# Designing a minibinder against an archaeal DUF211 protein

How can a small helical protein grip a surface where acidic and basic side chains lie among nonpolar patches and exposed backbone? Every polar group it buries gives up water and needs a new partner, while every nonpolar group has to fit the shape beneath it.

The target is a DUF211 domain-containing protein from Archaea, possibly a single domain of it: MARLKMLVLDVLKPSEPSIVDMAKKLGEMDGVDGVEISVLEIDRRVETVKITLEGSSLNFEKINAALDRYGATIHSIDKVASGKKLINPS

The starting binder has 88 residues: GRPLTKEEREFEKIAILFEYEFEILQTLVAKYEAAGGTSQELKDEMQNIFKYFKQSYENLQEFPMITEQMVRDYEDMERELKRLGVIN

This is the structural model for those sequences.
């Protein structure tokens, strides 16, 4: 019954594709109301980014699959919020 | 343990991507063969992931820490995808 409302992910990605493309694609997914991507570290070959997703019913498996299609992977899950409403809406 | 050097941290990040892409390709190959080796959707997915897998491999080759297993994994997957007609 409880739905995922927020995820904050630490993600490893190749230098391409851009975070602009990733944010647009993730934001278009069903159940996603908003996406924010912040760059945490830029190495020559790999970028580490923080992806914040908010929505009515986030589907973690579909979000992970979308990241896989960009050659990216979730390094860690930094924050999860579930339930009827967010405790601390941003 | 001691802190990793900058080079070791970069290699580790690329290796993580490489191994994950390899696992995805293994899964897609199995699905493609189970579906009769004719699914264009699965073929397109394999081609997309292989693009990233190849880039990760080329990046790993710049580091002395690349393992023989990584080289074998890449060469075996490339050969398999060519056999299946997924890549040229």
């Amino acid at each position: 019954m409880a739905r995922l409302k927020m995820l904050v992910l630490d993600v490893l990605k190749p230098s391409e594709p851009s975070i602009v493309d990733m944010a647009k694609k993730l934001g278009e997914m069903d159940g996603v109301d908003g996406v924010e991507i912040s760059v945490l570290e830029i190495d020559r070959r790999v970028e580490t980014v923080k992806i914040t997703l908010e929505g009515s019913s986030l589907n973690f498996e579909k979000i992970n699959a979308a990241l896989d299609r960009y050659g990216a992977t979730i390094h860690s899950i930094d924050k999860v919020a579930s339930g009827k409403k967010l405790i601390n809406p941003s | 343990g001691r802190p990793l050097t900058k080079e070791e941290r970069e290699f580790e990040k690329i290796a993580i991507l490489f191994e994950y892409e390899f696992e995805i390709l293994q899964t897609l190959v199995a699905k493609y063969e189970a579906a009769g080796g004719t699914s264009q959707e699965l073929k397109d997915e394999m081609q997309n992931i292989f693009k990233y897998f190849k880039q990760s491999y080329e990046n790993l080759q710049e580091f002395p820490m690349i393992t023989e297993q990584m080289v074998r994994d890449y060469e075996d997957m490339e050969r398999e995808l060519k056999r299946l007609g997924v890549i040229n």

All structures and outcomes here are computational predictions from a structural model, plausible but not measured by experiment. Each round makes substitutions in the parent, the best design so far, and is judged against it.

## Glu21 to His

What happens when Glu21, in the binder's first helix, becomes His?

The modelled interaction gets much stronger, and this variant becomes the parent. The starting design has no reliable placement on the target, whereas His21 rests against target Gly71 and hydrogen-bonds to its backbone. Glycine leaves the main chain accessible, which probably suits a flat, polar ring.

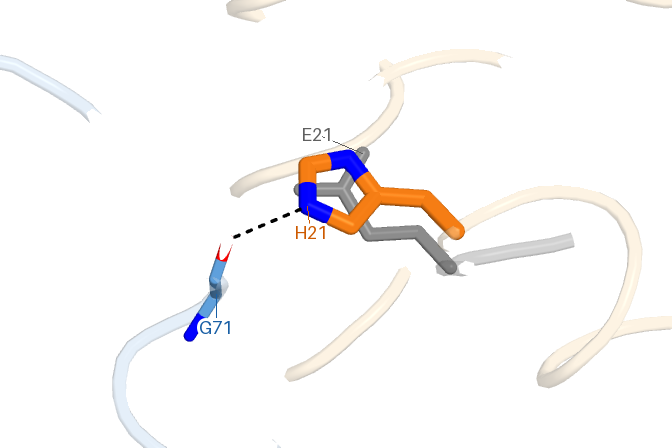
Glu21 to His beside target Gly71, with the old side chain gray, the new one orange and target residues blue. Dashes in these pictures mark polar contacts in a single prediction; the text follows the consensus of the predictions, so the two can differ.

## His21 to Asp

How does the binder fare with Asp at the same position?

It is expected to be a much weaker binder, so His21 stays. The model can no longer place it with confidence. Both acids tried here share this problem, suggesting that a carboxylate is poorly suited to the backbone around target Gly71.

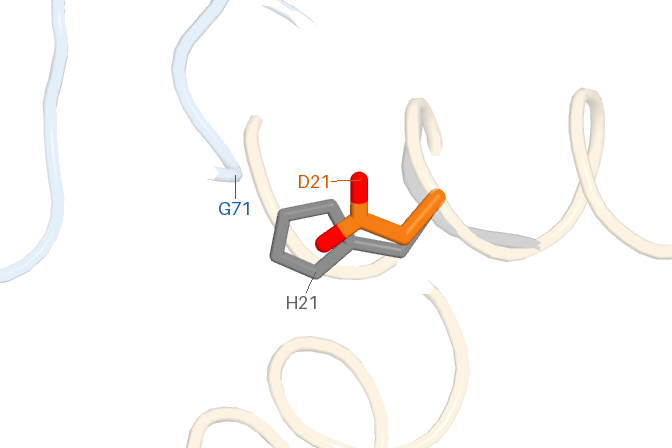
His21 to Asp near target Gly71, with the variant laid onto the earlier design's pose.

## His21 to Thr

And with Thr in place of His21?

The substitution is predicted to diminish binding and is dropped. Thr keeps no consistent contact with the target. Although it can form hydrogen bonds, it is probably too short to reach Gly71 as histidine does.

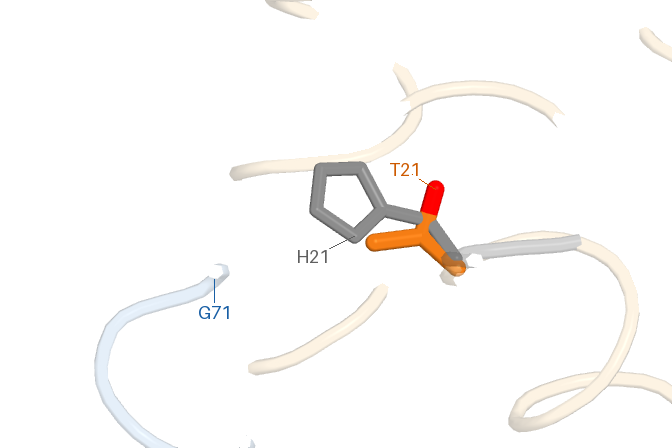
His21 to Thr near target Gly71.

## Ile24 to Val and Tyr52 to Trp

What follows from changing Ile24 to Val in the first helix and Tyr52 to Trp in the second?

The pair is predicted to stabilize the complex, and both are carried forward. Trp52 keeps tyrosine's contacts with target Pro14, Pro17, Tyr70 and Gly71, and adds a hydrogen bond to the Arg69 backbone. Val24 only grazes target Asp68, which Ile24 lay against, and binder Ile49 now packs there. Binder Leu17 trades target Pro14 for Thr73. The new hydrogen bond may help, but neither substitution can be credited alone.

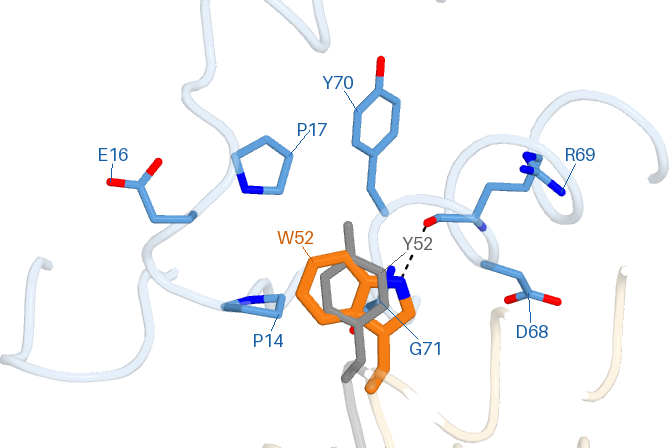
Tyr52 to Trp among target Pro14, Pro17, Arg69, Tyr70 and Gly71.

## Ile49 to Val

What does shortening Ile49 to Val do in the binder's second helix?

It is expected to reduce affinity sharply, so Ile49 remains. Ile leans on target Asp68, while Val makes no lasting contact. A single methylene group seems to decide whether this position reaches the target.

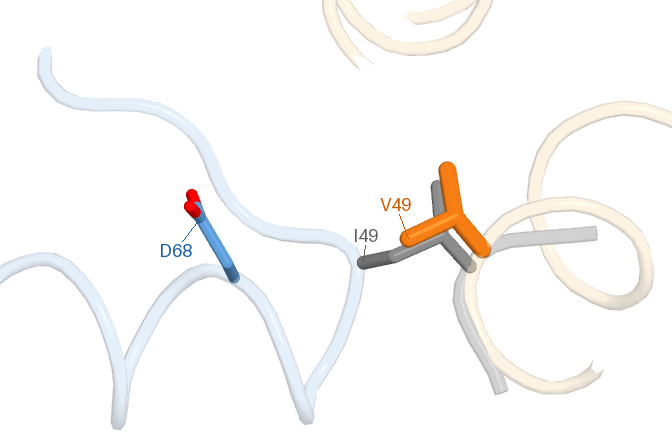
Ile49 to Val near target Asp68.

## Leu17 to Ala and Glu62 to Arg

What if Leu17 in the first helix becomes Ala while Glu62 in the second becomes Arg?

The modelled interaction gets far weaker, and neither is kept. In the parent, Leu17 packs against target Leu12 and Thr73, and Glu62 forms a salt bridge with target Arg45. The variant has no dependable binding position. Lost nonpolar bulk, repulsion between arginines, or both could be responsible.

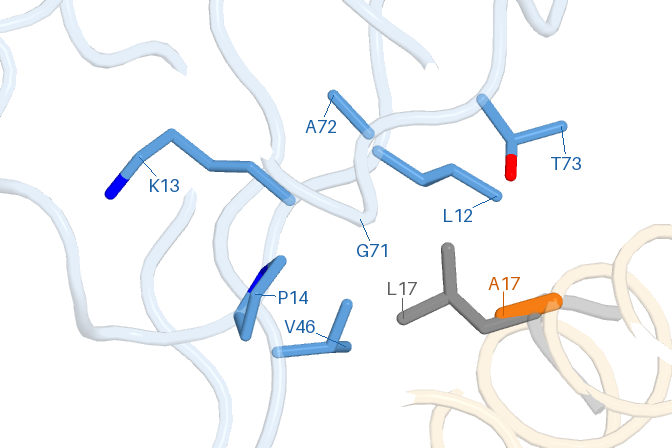
Leu17 to Ala near target Leu12, Val46, Ala72 and Thr73.

## Trp52 to Phe

How does Phe compare with Trp at binder position 52?

It is predicted to destabilize the complex, and Trp stays. Phe still meets target Pro14, Tyr70 and Gly71, but misses Pro17 and has no donor for the Arg69 backbone. Binder Ile49 also leaves target Asp68, though Leu17 gains target Val46. An aromatic ring apparently does only part of the job.

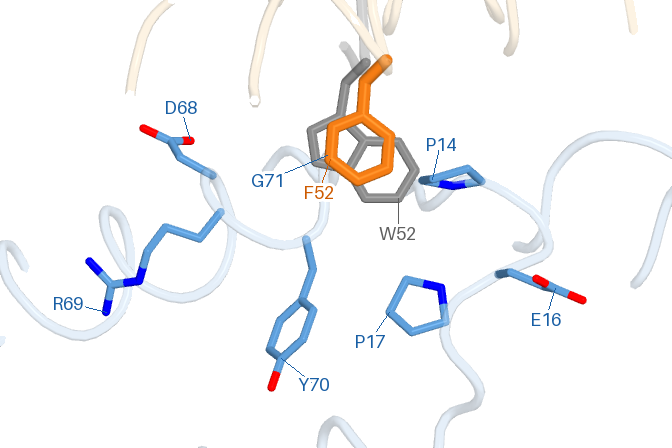
Trp52 to Phe among target Pro14, Pro17, Arg69, Tyr70 and Gly71.

## Tyr20 to Arg

What is the effect of changing Tyr20 to Arg in the first helix?

It is expected to enhance affinity greatly, giving a new parent. Tyr20 hydrogen-bonds to target Asp68 and packs against it and Thr73. Arg20 retains the Thr73 contact and forms a salt bridge with Asp68, a charge pairing that likely explains the gain. Binder His21 now lies against target Gly71 without its hydrogen bond.

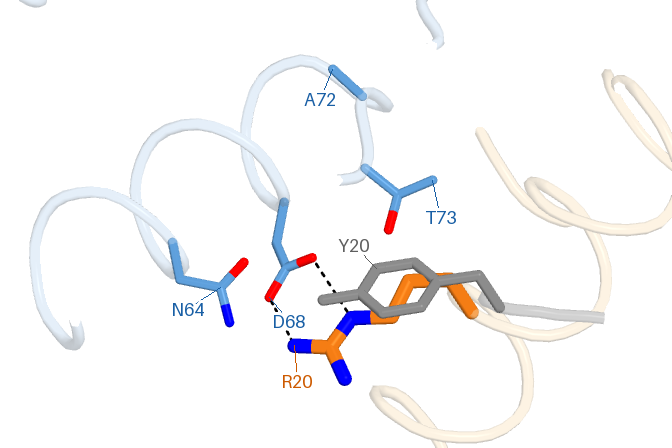
Tyr20 to Arg beside target Asp68 and Thr73.

## Glu62 to Val

What happens when binder Glu62 becomes Val?

Predicted binding is essentially unchanged, and the parent stands. Val still touches target Arg45 but cannot form glutamate's salt bridge, and binder Phe63 loses its Arg45 contact. This ion pair seems to add little, perhaps because water competes for both charges.

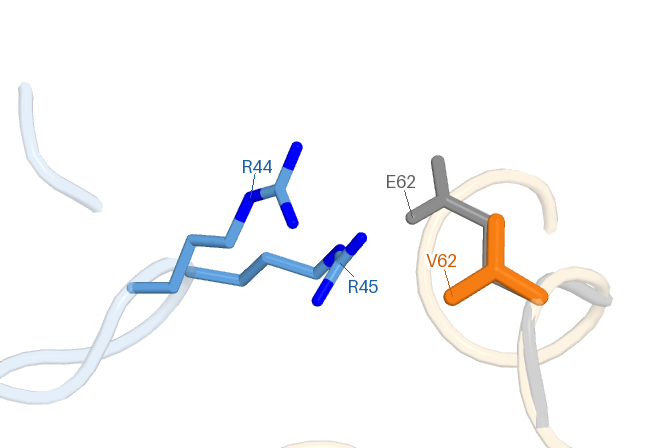
Glu62 to Val beside target Arg44 and Arg45.

## Glu62 to Trp

And when Glu62 becomes Trp?

The modelled interaction stays about the same, so Glu62 is retained. Trp lies against target Arg45, which loses its salt bridges with binder Glu62 and Glu10 and its contact with Phe63. The ring may offset these losses, but position 62 evidently accepts very different side chains.

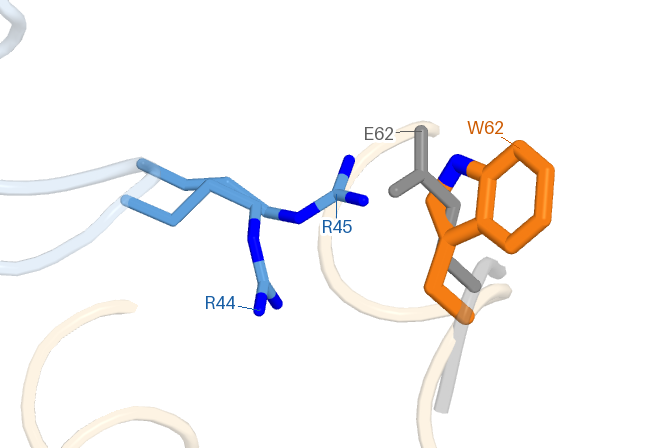
Glu62 to Trp beside target Arg44 and Arg45.

## Trp52 to Gln

What does Gln do in place of binder Trp52?

It is predicted to diminish binding severely and is set aside. Gln touches only target Gly71, giving up Pro14, Tyr70 and the Arg69 hydrogen bond. Other contacts rearrange: binder Ile49 moves from target Asp68 to Arg69, and binder Glu10 loses its hydrogen bond to Arg44 and salt bridge with Arg45. A flexible amide probably cannot replace the broad ring.

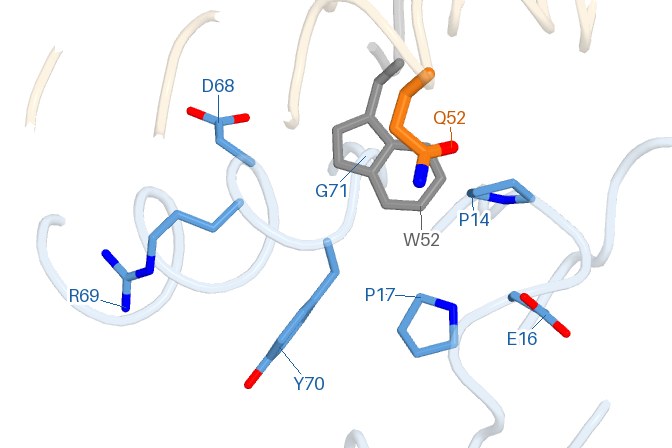
Trp52 to Gln among target Pro14, Arg69, Tyr70 and Gly71.

## Leu17 to Glu and Arg20 to Asp

How does the first helix respond to Leu17 to Glu together with Arg20 to Asp?

The variant is expected to be a far weaker binder, and both are discarded. Of leucine's target partners, Leu12, Val46, Ala72 and Thr73, Glu17 keeps only Leu12. Asp20 hydrogen-bonds to target Thr73 but puts a negative charge near Asp68, where the salt bridge was. Lost packing and repulsion may both contribute.

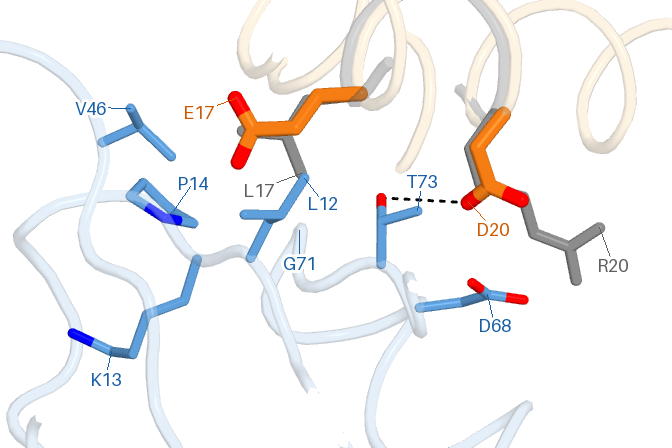
Leu17 to Glu and Arg20 to Asp near target Leu12, Val46, Asp68 and Thr73.

## Trp52 to Thr

What comes of replacing binder Trp52 with Thr?

The substitution is predicted to destabilize the complex greatly, and Trp remains. Thr merely brushes target Gly71, and binder Ile49 again loses target Asp68. Binder His21 regains its Gly71 hydrogen bond, which does not make up the loss. Like Gln, Thr appears to cover too little of this patch.

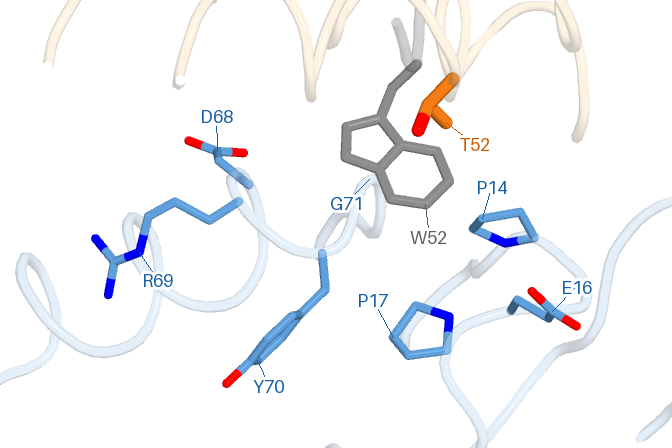
Trp52 to Thr among target Pro14, Arg69, Tyr70 and Gly71.

## Glu10 to Met

What happens when Glu10, early in the first helix, becomes Met?

The modelled interaction gets weaker, so Glu10 stays. Its carboxylate accepts hydrogen bonds from the backbone of target Arg44 and Arg45 and pairs with the Arg45 side chain. Met keeps the contact with target Asp43 and adds Val46, but makes none of those polar links. This loop seems to favor an acceptor over extra packing.

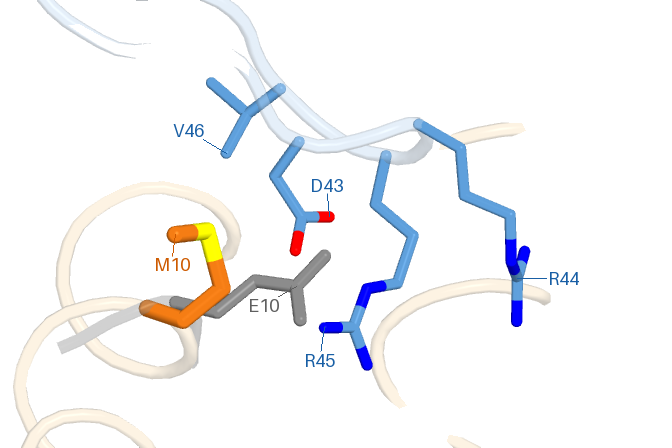
Glu10 to Met beside target Asp43, Arg44, Arg45 and Val46.

## Arg20 to Gln

How does Gln compare with Arg at binder position 20?

It is expected to reduce affinity and is not adopted. Gln preserves the packing against target Thr73 but forms no salt bridge with Asp68, which supports a role for that ion pair.

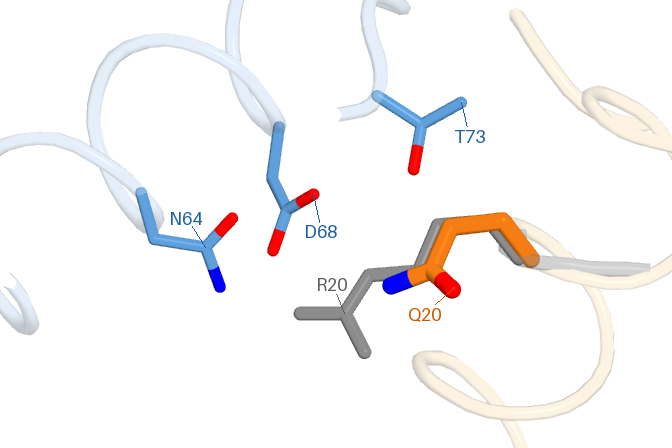
Arg20 to Gln near target Asp68 and Thr73.

## Leu17 to His

What is the result of changing binder Leu17 to His?

Binding is predicted to diminish sharply, and Leu17 is kept. His packs against target Leu12, Lys13, Val46 and Ala72 and hydrogen-bonds to Thr73 and the Gly71 backbone, while binder Glu10 loses its bond to target Arg44. These contacts do not explain so large a drop. Burying a polar ring in a mostly nonpolar patch may cost more than its hydrogen bonds repay.

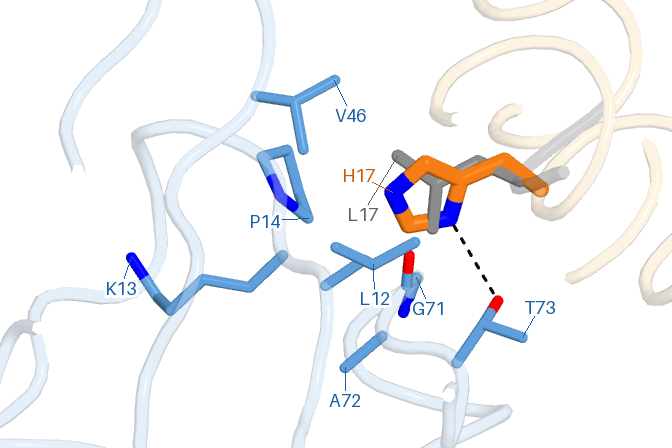
Leu17 to His among target Leu12, Lys13, Val46, Gly71, Ala72 and Thr73.

## Arg20 to Lys

What happens when binder Arg20 becomes Lys?

The modelled interaction gets much weaker, and Arg20 stays. Lys touches target Thr73 but, despite its charge, makes no salt bridge with Asp68. Arginine's longer reach and broad guanidinium group probably matter. The contacts leave unclear why the loss is larger than with Gln.

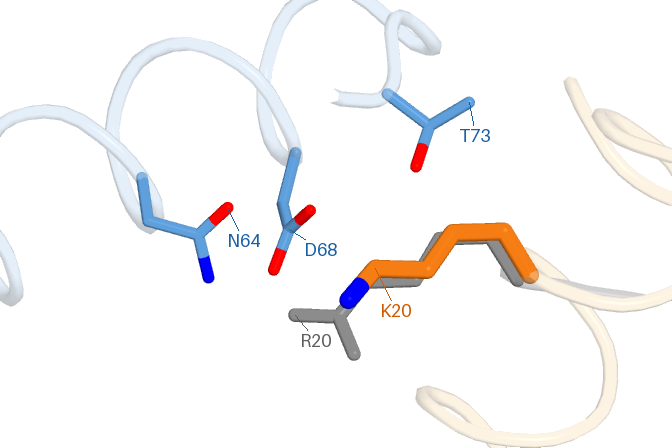
Arg20 to Lys near target Asp68 and Thr73.

## What this target wants from a binder

The best design carries Tyr20 to Arg, Glu21 to His, Ile24 to Val and Tyr52 to Trp. Its interface is confidently modelled, and it is expected to be a far stronger binder than the start.

Its sequence is: GRPLTKEEREFEKIAILFERHFEVLQTLVAKYEAAGGTSQELKDEMQNIFKWFKQSYENLQEFPMITEQMVRDYEDMERELKRLGVIN

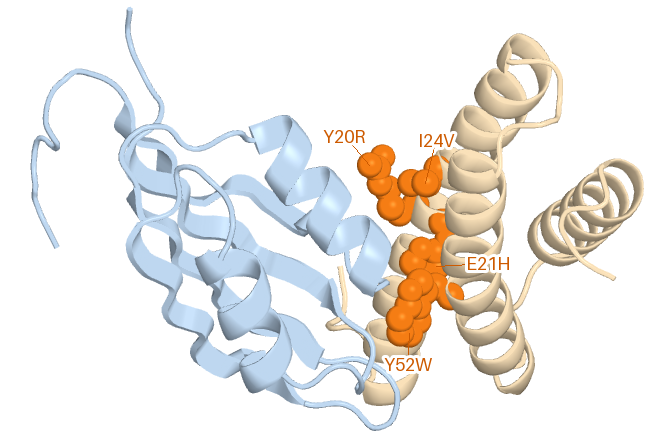
The final complex, with the target pale blue, the binder pale orange and side chains that differ from the start as orange spheres.

On the binder's first helix, the predictions favor Arg20 for pairing with target Asp68, His21 against target Gly71, and a nonpolar Leu17 among target Leu12, Val46, Ala72 and Thr73. They also favor the carboxylate of Glu10 at the target's Arg44 and Arg45 loop. Binder Lys6, Arg9 and Lys13 add salt bridges with the target's acidic Glu41 and Asp43, though no round tests them.

On the second helix, they favor Trp52, whose large ring covers target Pro14, Tyr70 and Gly71 while donating a hydrogen bond to the Arg69 backbone, and Ile49, which is long enough to reach target Asp68. Position 62 tolerates Glu, Val or Trp.

The predictions argue against acids or Thr at binder position 21, smaller side chains at 49 and 52, a polar ring at 17 and Met at 10. At position 20, neither a neutral amide nor lysine's positive charge can stand in for arginine.